Researcher: The target is a putative pterin-4-alpha-carbinolamine dehydratase from Caulobacter vibrioides: MSRPRIGAAAAITQLEGWAIAPNHKDAIVKTFRFDDFNQAFGFMTRVALMADKLDHHPEWFNVYNRVEVLLTTHDADGVTDLDLTLAKFMDSAA

The starting binder is an antibody Fv: VH: QVQLVQSGAEVKKPGASVKVSCKAFGYTFIDSDIHWVRQAPGQGLEWVGWIDPRKNESNYAQKFQGRVTMTRDTSISTAYMELSRLRSDDTAVYYCARAPPYWLAFDIWGQGTMVTVSS VL: DIQMTQSPSSVSASVGDRVTIACRASESIYNRLNWYQQRPGKAPQLLIYAASSLASGVPSRFSGSGSGTDFTLTINSLQPEDFATYYCQQNLTDFFTFGGGTKLEIK

Backbone model:
């Protein structure tokens, strides 16, 4: 086991604007909205660089100015410190 | 337990306004969008609009633009929908619904508020 | 605006039957399609999200399929509590739209 599960409930106490994923395995979710597509794509690009550095990648969906994000760690079958780290980076990059 | 509780039924005359409230329980209010959906008697569901309670930003269906205002009071975890210049065809049950981040599905609905517009 | 068309508008069926309800979007919505069940006199309830994912507590006799423009809700082995109206809804854009509904009645 590479990382212990901390859980979505514990993770969101250390974050603002993230929620426990409803109707899903243990995960945290947030929707980011930007002024236009360029700003949304720029955000995704900055996050992608950090995700590759962490070797930990989000599940996400983009339509125009909206980016829907889900974070979980499949090896732990739930939320780990990697998800928390990436969530904090996303908040700083937004 | 997660729930949305709406204000009681209203009877209004044409030309008046109505303000329906939707109080959230059991989750962090500003973390999810609140949508408003209405249903005229014997008819289908009609989307009215939504509010992002964190940013206080709203989008309305074109049909309601200029007549609807969606607001919230984060201190009491309550969203509001105000519809002005009421007409008889505004008679409907008005629902609020939560749309959590990500899939934006309406996973929790209020019980509905009947608004009757008659002379 | 994305138009959502449901068919049929109503269907009569018996307990134990298999029922299929269709929903078509006027343009591709990928898998951004939800299904709701509304029993008479009640608020709608989430049944399926993301085209095929069952909401918490929904019986396995319900299933959703499709992507793009064509979507299907299937109820296997219909139960008495399934007689209700079913609505599809797209949530791709910030201007959500519902289908017109399909009323499932007892034969």
């Amino acid at each position: 086991m590479s990382r212990p599960r901390i859980g979505a409930a514990a993770a969101i106490t250390q974050l603002e604007g993230w929620a426990i994923a409803p109707n899903h395995k243990d995960a945290i979710v947030k929707t980011f909205r930007f002024d236009d597509f360029n700003q949304a794509f720029g955000f995704m690009t900055r996050v992608a660089l950090m995700a590759d550095k962490l070797d930990h990648h989000p599940e996400w969906f983009n339509v125009y100015n909206r980016v829907e994000v889900l974070l979980t760690t499949h090896d732990a079958d739930g939320v780990t410190d990697l998800d928390l780290t990436l969530a904090k980076f996303m908040d700083s990059a937004a | 337990q997660v729930q949305l509780v709406q204000s009681g039924a209203e009877v209004k005359k044409p030309g008046a306004s109505v303000k329906v409230s939707c109080k959230a329980f059991g989750y962090t209010f500003i973390d999810s969008d609140i949508h408003w959906v209405r249903q005229a008697p014997g008819q289908g569901l009609e989307w009215v609009g939504w509010i992002d309670p964190r940013k206080n930003e709203s989008n309305y269906a074109q049909k309601f633009q200029g007549r609807v205002t969606m607001t919230r009071d984060t201190s009491i975890s309550t969203a509001y929908m105000e519809l002005s210049r009421l007409r008889s065809d505004d008679t409907a049950v008005y629902y609020c619904a939560r749309a959590p981040p990500y899939w934006l599905a309406f996973d929790i609905w209020g019980q509905g508020t009947m608004v009757t517009v008659s002379s | 605006d994305i138009q959502m068309t449901q068919s049929p508008s109503s269907v009569s069926a018996s307990v134990g039957d298999r029922v299929t309800i269709a929903c078509r979007a006027s343009e591709s919505i990928y898998n951004r399609l939800n299904w709701y069940q509304q029993r008479p006199g009640k608020a709608p309830q989430l049944l399926i999200y993301a085209a095929s994912s069952l909401a918490s507590g929904v019986p396995s006799r319900f299933s959703g399929s499709g992507s793009g423009t064509d979507f299907t809700l299937t109820i296997n082995s219909l139960q008495p509590e399934d007689f209700a109206t079913y609505y599809c809804q797209q949530n791709l854009t910030d201007f959500f739209t519902f289908g017109g509904g399909t009323k499932l009645e007892i034969k």

How does it sit on the target?

Modeller: All the structures and binding effects here are computed predictions, not measurements. H: and L: mark the binder's heavy and light chains, each numbered sequentially, and target residues have no prefix.

H:Pro101 and H:Tyr102 lie against strands around Val29. H:Asp33 and L:Asp94 form salt bridges with Arg33, L:Asp94 also pairs with Arg66, and L:Arg32 pairs with Glu68. Light-chain side chains gather around Phe61, while H:Asp31 and L:Tyr49 meet a loop at Gly17 and Asn23, respectively.

Researcher: What does L:Asn91Asp do?

Modeller: It is predicted to bind worse than the start. L:Asn91, in CDR-L3, hydrogen-bonds to Arg66 through its backbone, which aspartate could also do. The mutant has no reliable pose, so the cause is unclear.

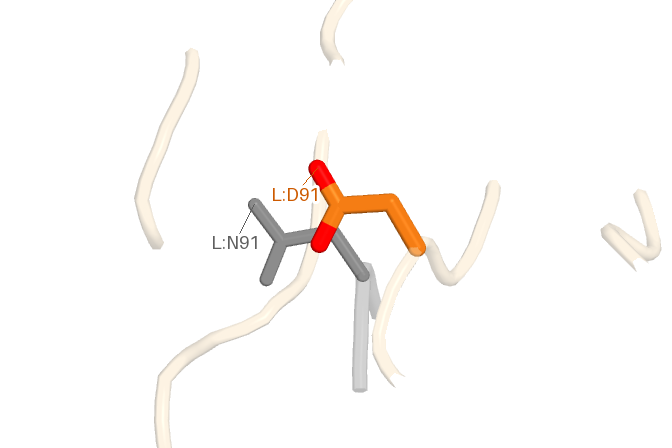
L:Asn91Asp is shown with the old side chain gray and the new one orange; target residues, otherwise blue, are too distant to appear. Only one of the repeated predictions is pictured each time, with dashes for its possible hydrogen bonds; a bond that most other predictions lack is treated as absent in the text.

Researcher: And H:Pro101Tyr, in CDR-H3?

Modeller: The calculation disfavors it. The proline nestles against Ala19, Val29 and Lys30, whereas the mutant cannot be placed with confidence. Tyrosine may be too bulky for that space.

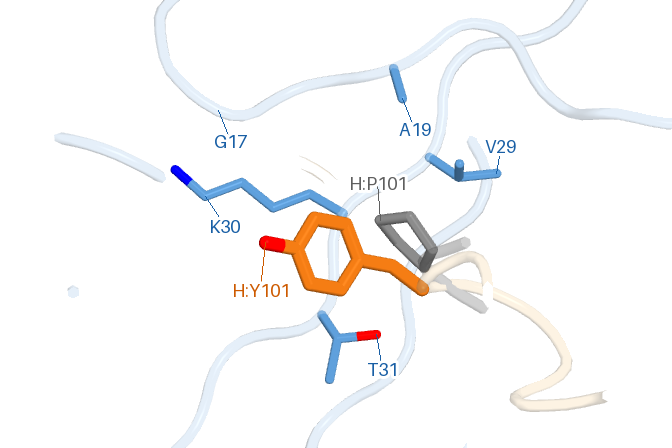
H:Pro101Tyr is shown with Gly17, Ala19, Val29, Lys30 and Thr31.

Researcher: How about L:Arg32Phe, in CDR-L1?

Modeller: Predicted binding is about the same, so the start remains the running best. Phenylalanine gives up the Glu68 salt bridge, keeps the Phe61 contact and adds Val63. The extra nonpolar packing may offset the lost charge pair.

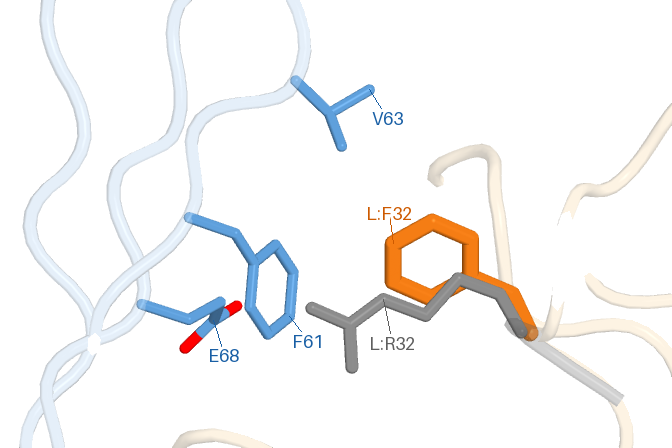
L:Arg32Phe is shown with Phe61, Val63 and Glu68.

Researcher: What happens with H:Asp31Asn, in CDR-H1?

Modeller: It is slightly favored by the calculation and becomes the running best. Asparagine still rests on Gly17 and adds a hydrogen bond to the Trp18 backbone. Its amide can donate such bonds, which may help, though CDR-H3 contacts shift too.

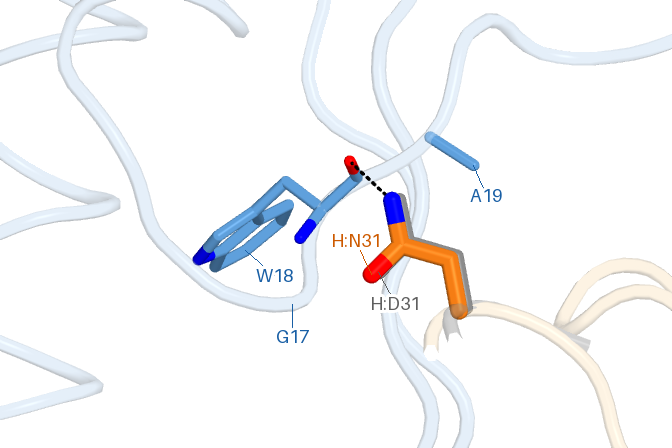
H:Asp31Asn is shown with Gly17, Trp18 and Ala19.

Researcher: What about L:Leu92Met on that background?

Modeller: The calculation shows no clear preference, so leucine stays. Both CDR-L3 residues touch Val63 and bond to Arg66 through their backbone. The longer methionine also reaches Phe61, without evident benefit.

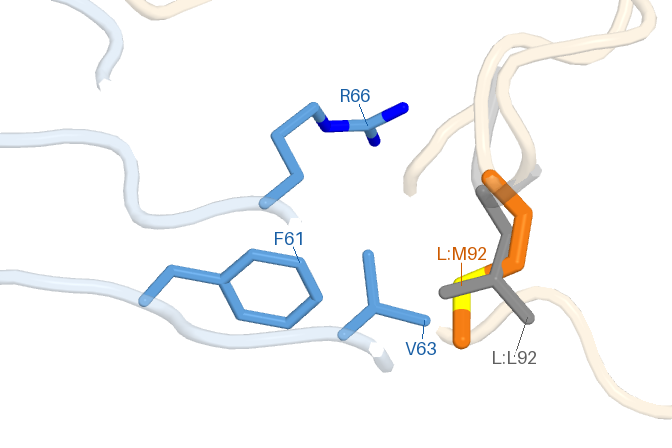
L:Leu92Met is shown with Phe61, Val63 and Arg66.

Researcher: And the framework mutation L:Tyr49Thr?

Modeller: This mutant is predicted to bind worse. Tyrosine lies against Asn23 and hydrogen-bonds to that residue's backbone. Threonine is probably too short to do so, although there is no dependable pose to check.

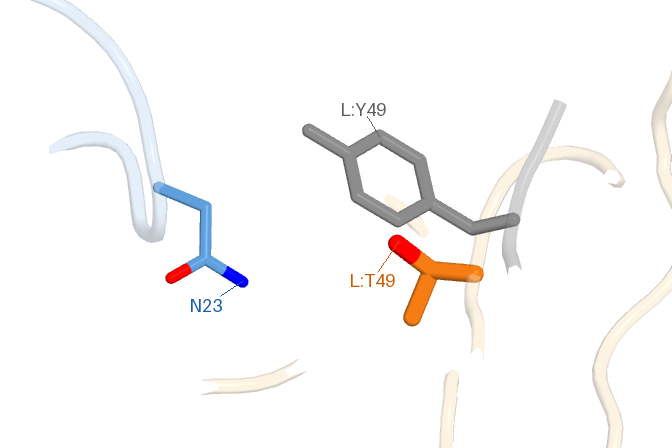
L:Tyr49Thr is shown with Asn23.

Researcher: How does H:Leu104Glu fare?

Modeller: It is strongly disfavored by the calculation. This CDR-H3 leucine sits against Arg66 and Glu68, and the mutant's placement is uncertain. Glutamate might pair with Arg66, but repulsion from Glu68 and the cost of burying a charge plausibly outweigh that.

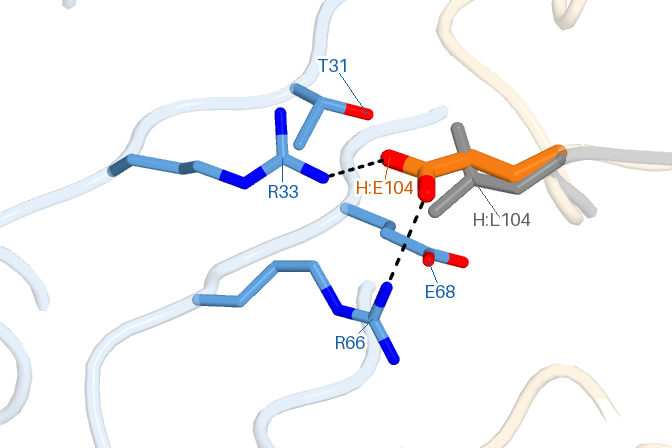
H:Leu104Glu is shown with Thr31, Arg33, Arg66 and Glu68.

Researcher: What does H:Pro101Tyr do with H:Asn31 present?

Modeller: It is predicted to bind far worse. Proline here touches Thr31 as well as Ala19, Val29 and Lys30, and tyrosine again yields no trustworthy pose. Crowding remains a likely explanation.

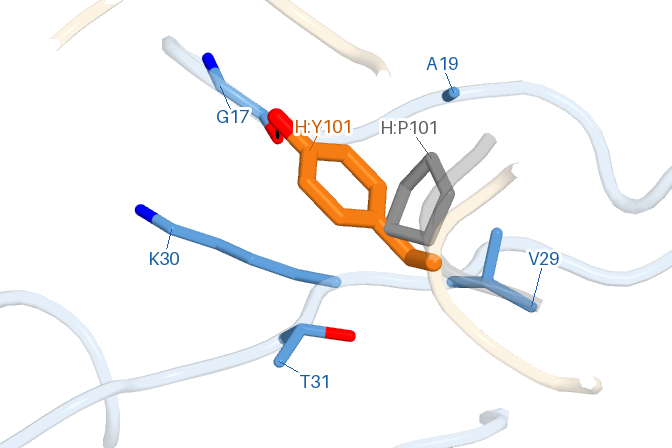
H:Pro101Tyr is shown beside Gly17, Ala19, Val29, Lys30 and Thr31.

Researcher: And L:Asn91Asp on this background?

Modeller: This time predicted binding is essentially unchanged, and the mutation is not kept. The backbone bond to Arg66 survives. The contacts do not explain why the two backgrounds respond differently.

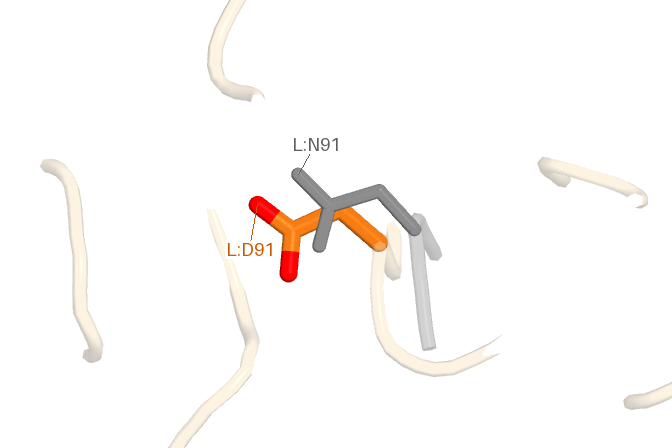
L:Asn91Asp is shown with no target residue near enough to draw.

Researcher: What about H:Arg54His, in CDR-H2?

Modeller: It is predicted to bind far better and joins H:Asp31Asn in the running best. Arginine forms a salt bridge with Glu16, whereas histidine lies against Glu16 and Gly17. Elsewhere, H:Asn31 gains packing with Trp18 and L:Asp94 with Arg33, while light-chain hydrogen bonds to Asn23 are lost. A compact ring may suit this loop better than a long, flexible side chain whose salt bridge competes with water.

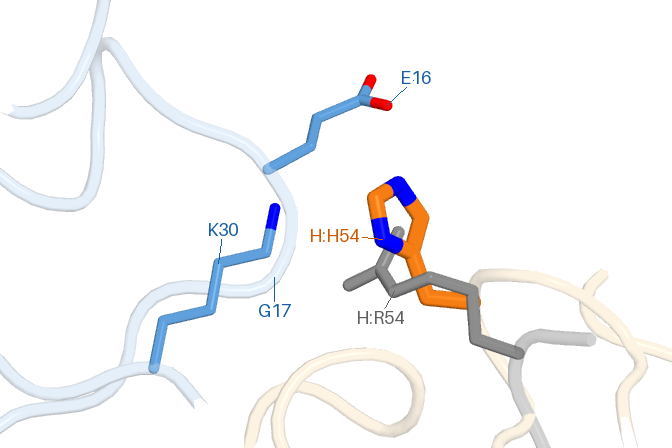
H:Arg54His is shown with Glu16, Gly17 and Lys30.

Researcher: What does H:Asp33Glu do, in CDR-H1?

Modeller: It is neutral in the calculation, so aspartate stays. Either acid forms the salt bridge with Arg33, suggesting that this pairing tolerates some extra length.

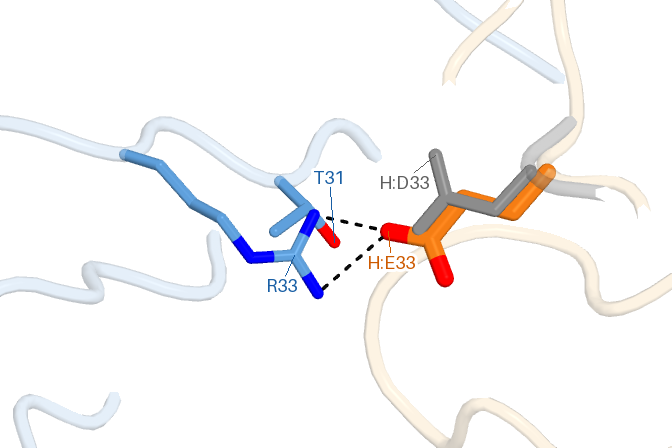
H:Asp33Glu is shown with Thr31 and Arg33.

Researcher: And L:Asp94Ser, in CDR-L3?

Modeller: The calculation disfavors it. Aspartate pairs with both Arg33 and Arg66, while serine only grazes Asn65 and Arg66. Losing the negative charge between two arginines is the likely cost.

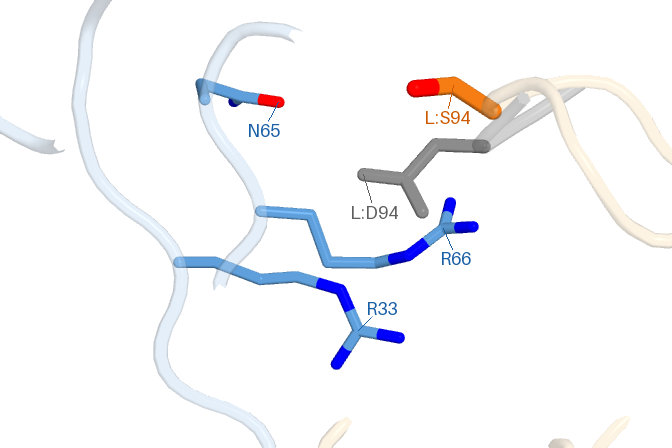
L:Asp94Ser is shown with Arg33, Asn65 and Arg66.

Researcher: How does L:Tyr49Gln compare?

Modeller: It is predicted to bind worse. Tyrosine packs against Asn23 and hydrogen-bonds to it, but glutamine merely brushes Pro22 and Asn23. Together with the threonine result, this suggests that polarity cannot replace the ring's reach and surface.

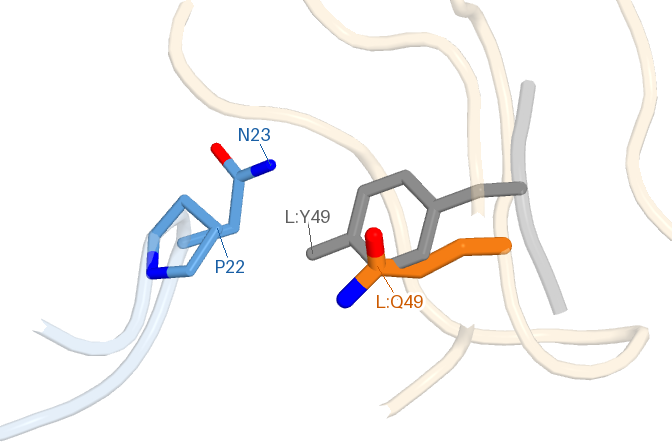
L:Tyr49Gln is shown with Pro22 and Asn23.

Researcher: What about L:Tyr30Ile, in CDR-L1?

Modeller: The calculation slightly favors it, and it is carried into the running best. The tyrosine touches Phe61 in the starting design but has no persistent contact on this background. Isoleucine does meet Phe61, so its branched, nonpolar side chain may fit that ring better.

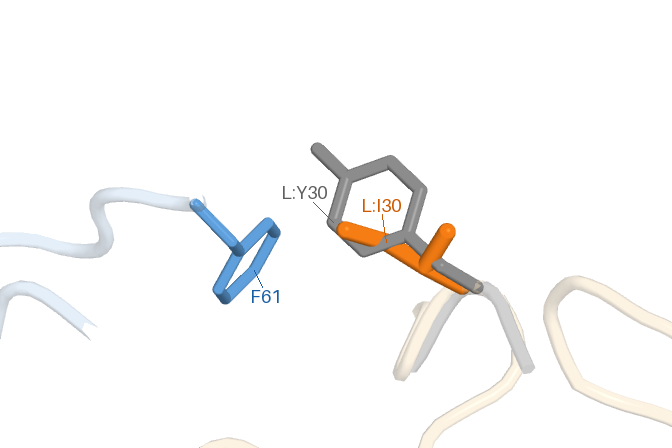
L:Tyr30Ile is shown with Phe61.

Researcher: And nearby, L:Arg32Leu?

Modeller: That mutant is predicted to bind worse. Leucine keeps the Phe61 contact and removes a positive charge near Arg66, but loses the Glu68 salt bridge. Unlike phenylalanine, it gains no Val63 contact, which may explain the difference, though the backgrounds also differ.

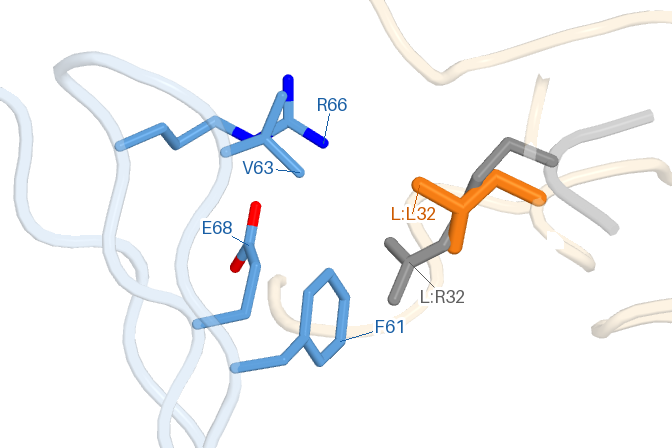
L:Arg32Leu is shown with Phe61, Val63, Arg66 and Glu68.

Researcher: What happens with H:Pro101Gly?

Modeller: Predicted binding holds about level, and proline stays. Glycine gives up packing against Ala19, Val29, Lys30 and Thr31, but its backbone hydrogen-bonds with Thr31, perhaps in compensation. The position seems to tolerate shrinking better than added bulk.

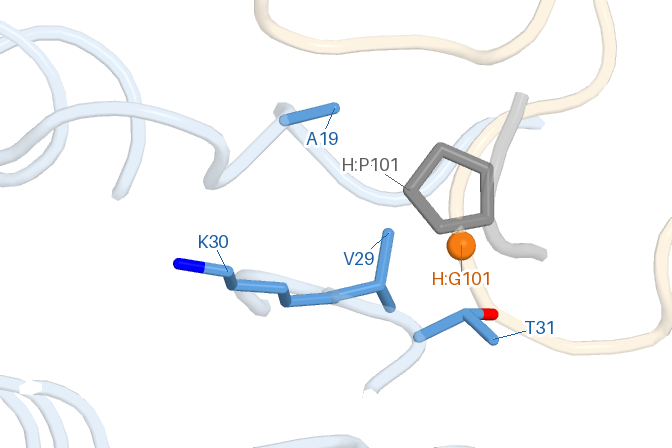
H:Pro101Gly is shown with Ala19, Val29, Lys30 and Thr31.

Researcher: And the reversal H:Asn31Asp?

Modeller: It is predicted to bind about equally well, so asparagine stays. Aspartate loses the bond to the Trp18 backbone but keeps the one to Gly17 and the packing from Gly17 to Ala19. Asparagine's earlier advantage therefore looks small and dependent on context.

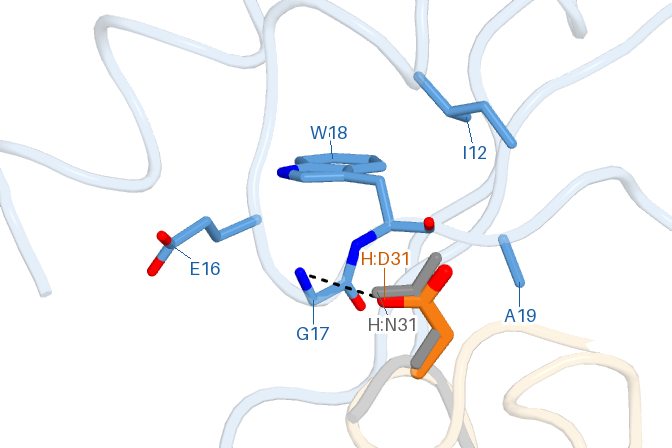
H:Asn31Asp is shown with Ile12, Glu16, Gly17, Trp18 and Ala19.

Researcher: Which design ranks highest overall?

Modeller: The one carrying H:Asp31Asn, H:Arg54His and L:Tyr30Ile: VH: QVQLVQSGAEVKKPGASVKVSCKAFGYTFINSDIHWVRQAPGQGLEWVGWIDPHKNESNYAQKFQGRVTMTRDTSISTAYMELSRLRSDDTAVYYCARAPPYWLAFDIWGQGTMVTVSS VL: DIQMTQSPSSVSASVGDRVTIACRASESIINRLNWYQQRPGKAPQLLIYAASSLASGVPSRFSGSGSGTDFTLTINSLQPEDFATYYCQQNLTDFFTFGGGTKLEIK

It is predicted to bind far better than the start, with H:Arg54His the largest step. Confidence in its modelled interface is moderate.

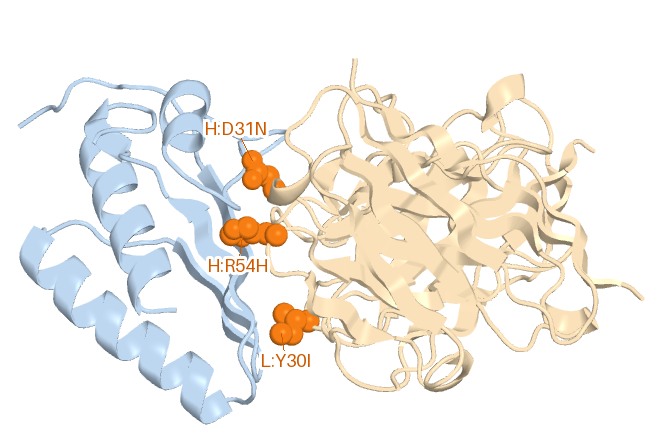
The whole final complex is shown with the target pale blue, the binder pale orange and side chains that differ from the start as orange spheres.

Researcher: What does this target want from a binder?

Modeller: Along the loop from Glu16 to Ala19, the predictions favor close packing and hydrogen bonding, with histidine at H:54 and asparagine or aspartate at H:31. Against the strands, they favor a small residue at H:101 and leucine over glutamate at H:104. H:Tyr102 and H:Trp50 also supply packing, but no mutant tests them.

Around Arg33 and Arg66, they favor aspartate at L:94, with either acid at H:33. The Phe61 and Val63 patch suits nonpolar partners: isoleucine at L:30 and leucine or methionine at L:92. At L:32, arginine reaches Glu68, and phenylalanine is comparable on the starting background.

The predictions argue against tyrosine at H:101, glutamate at H:104, serine at L:94 and leucine at L:32, while aspartate at L:91 is neutral at best. They also favor keeping L:Tyr49 over threonine or glutamine, even though its Asn23 contact is not a steady feature of the final model.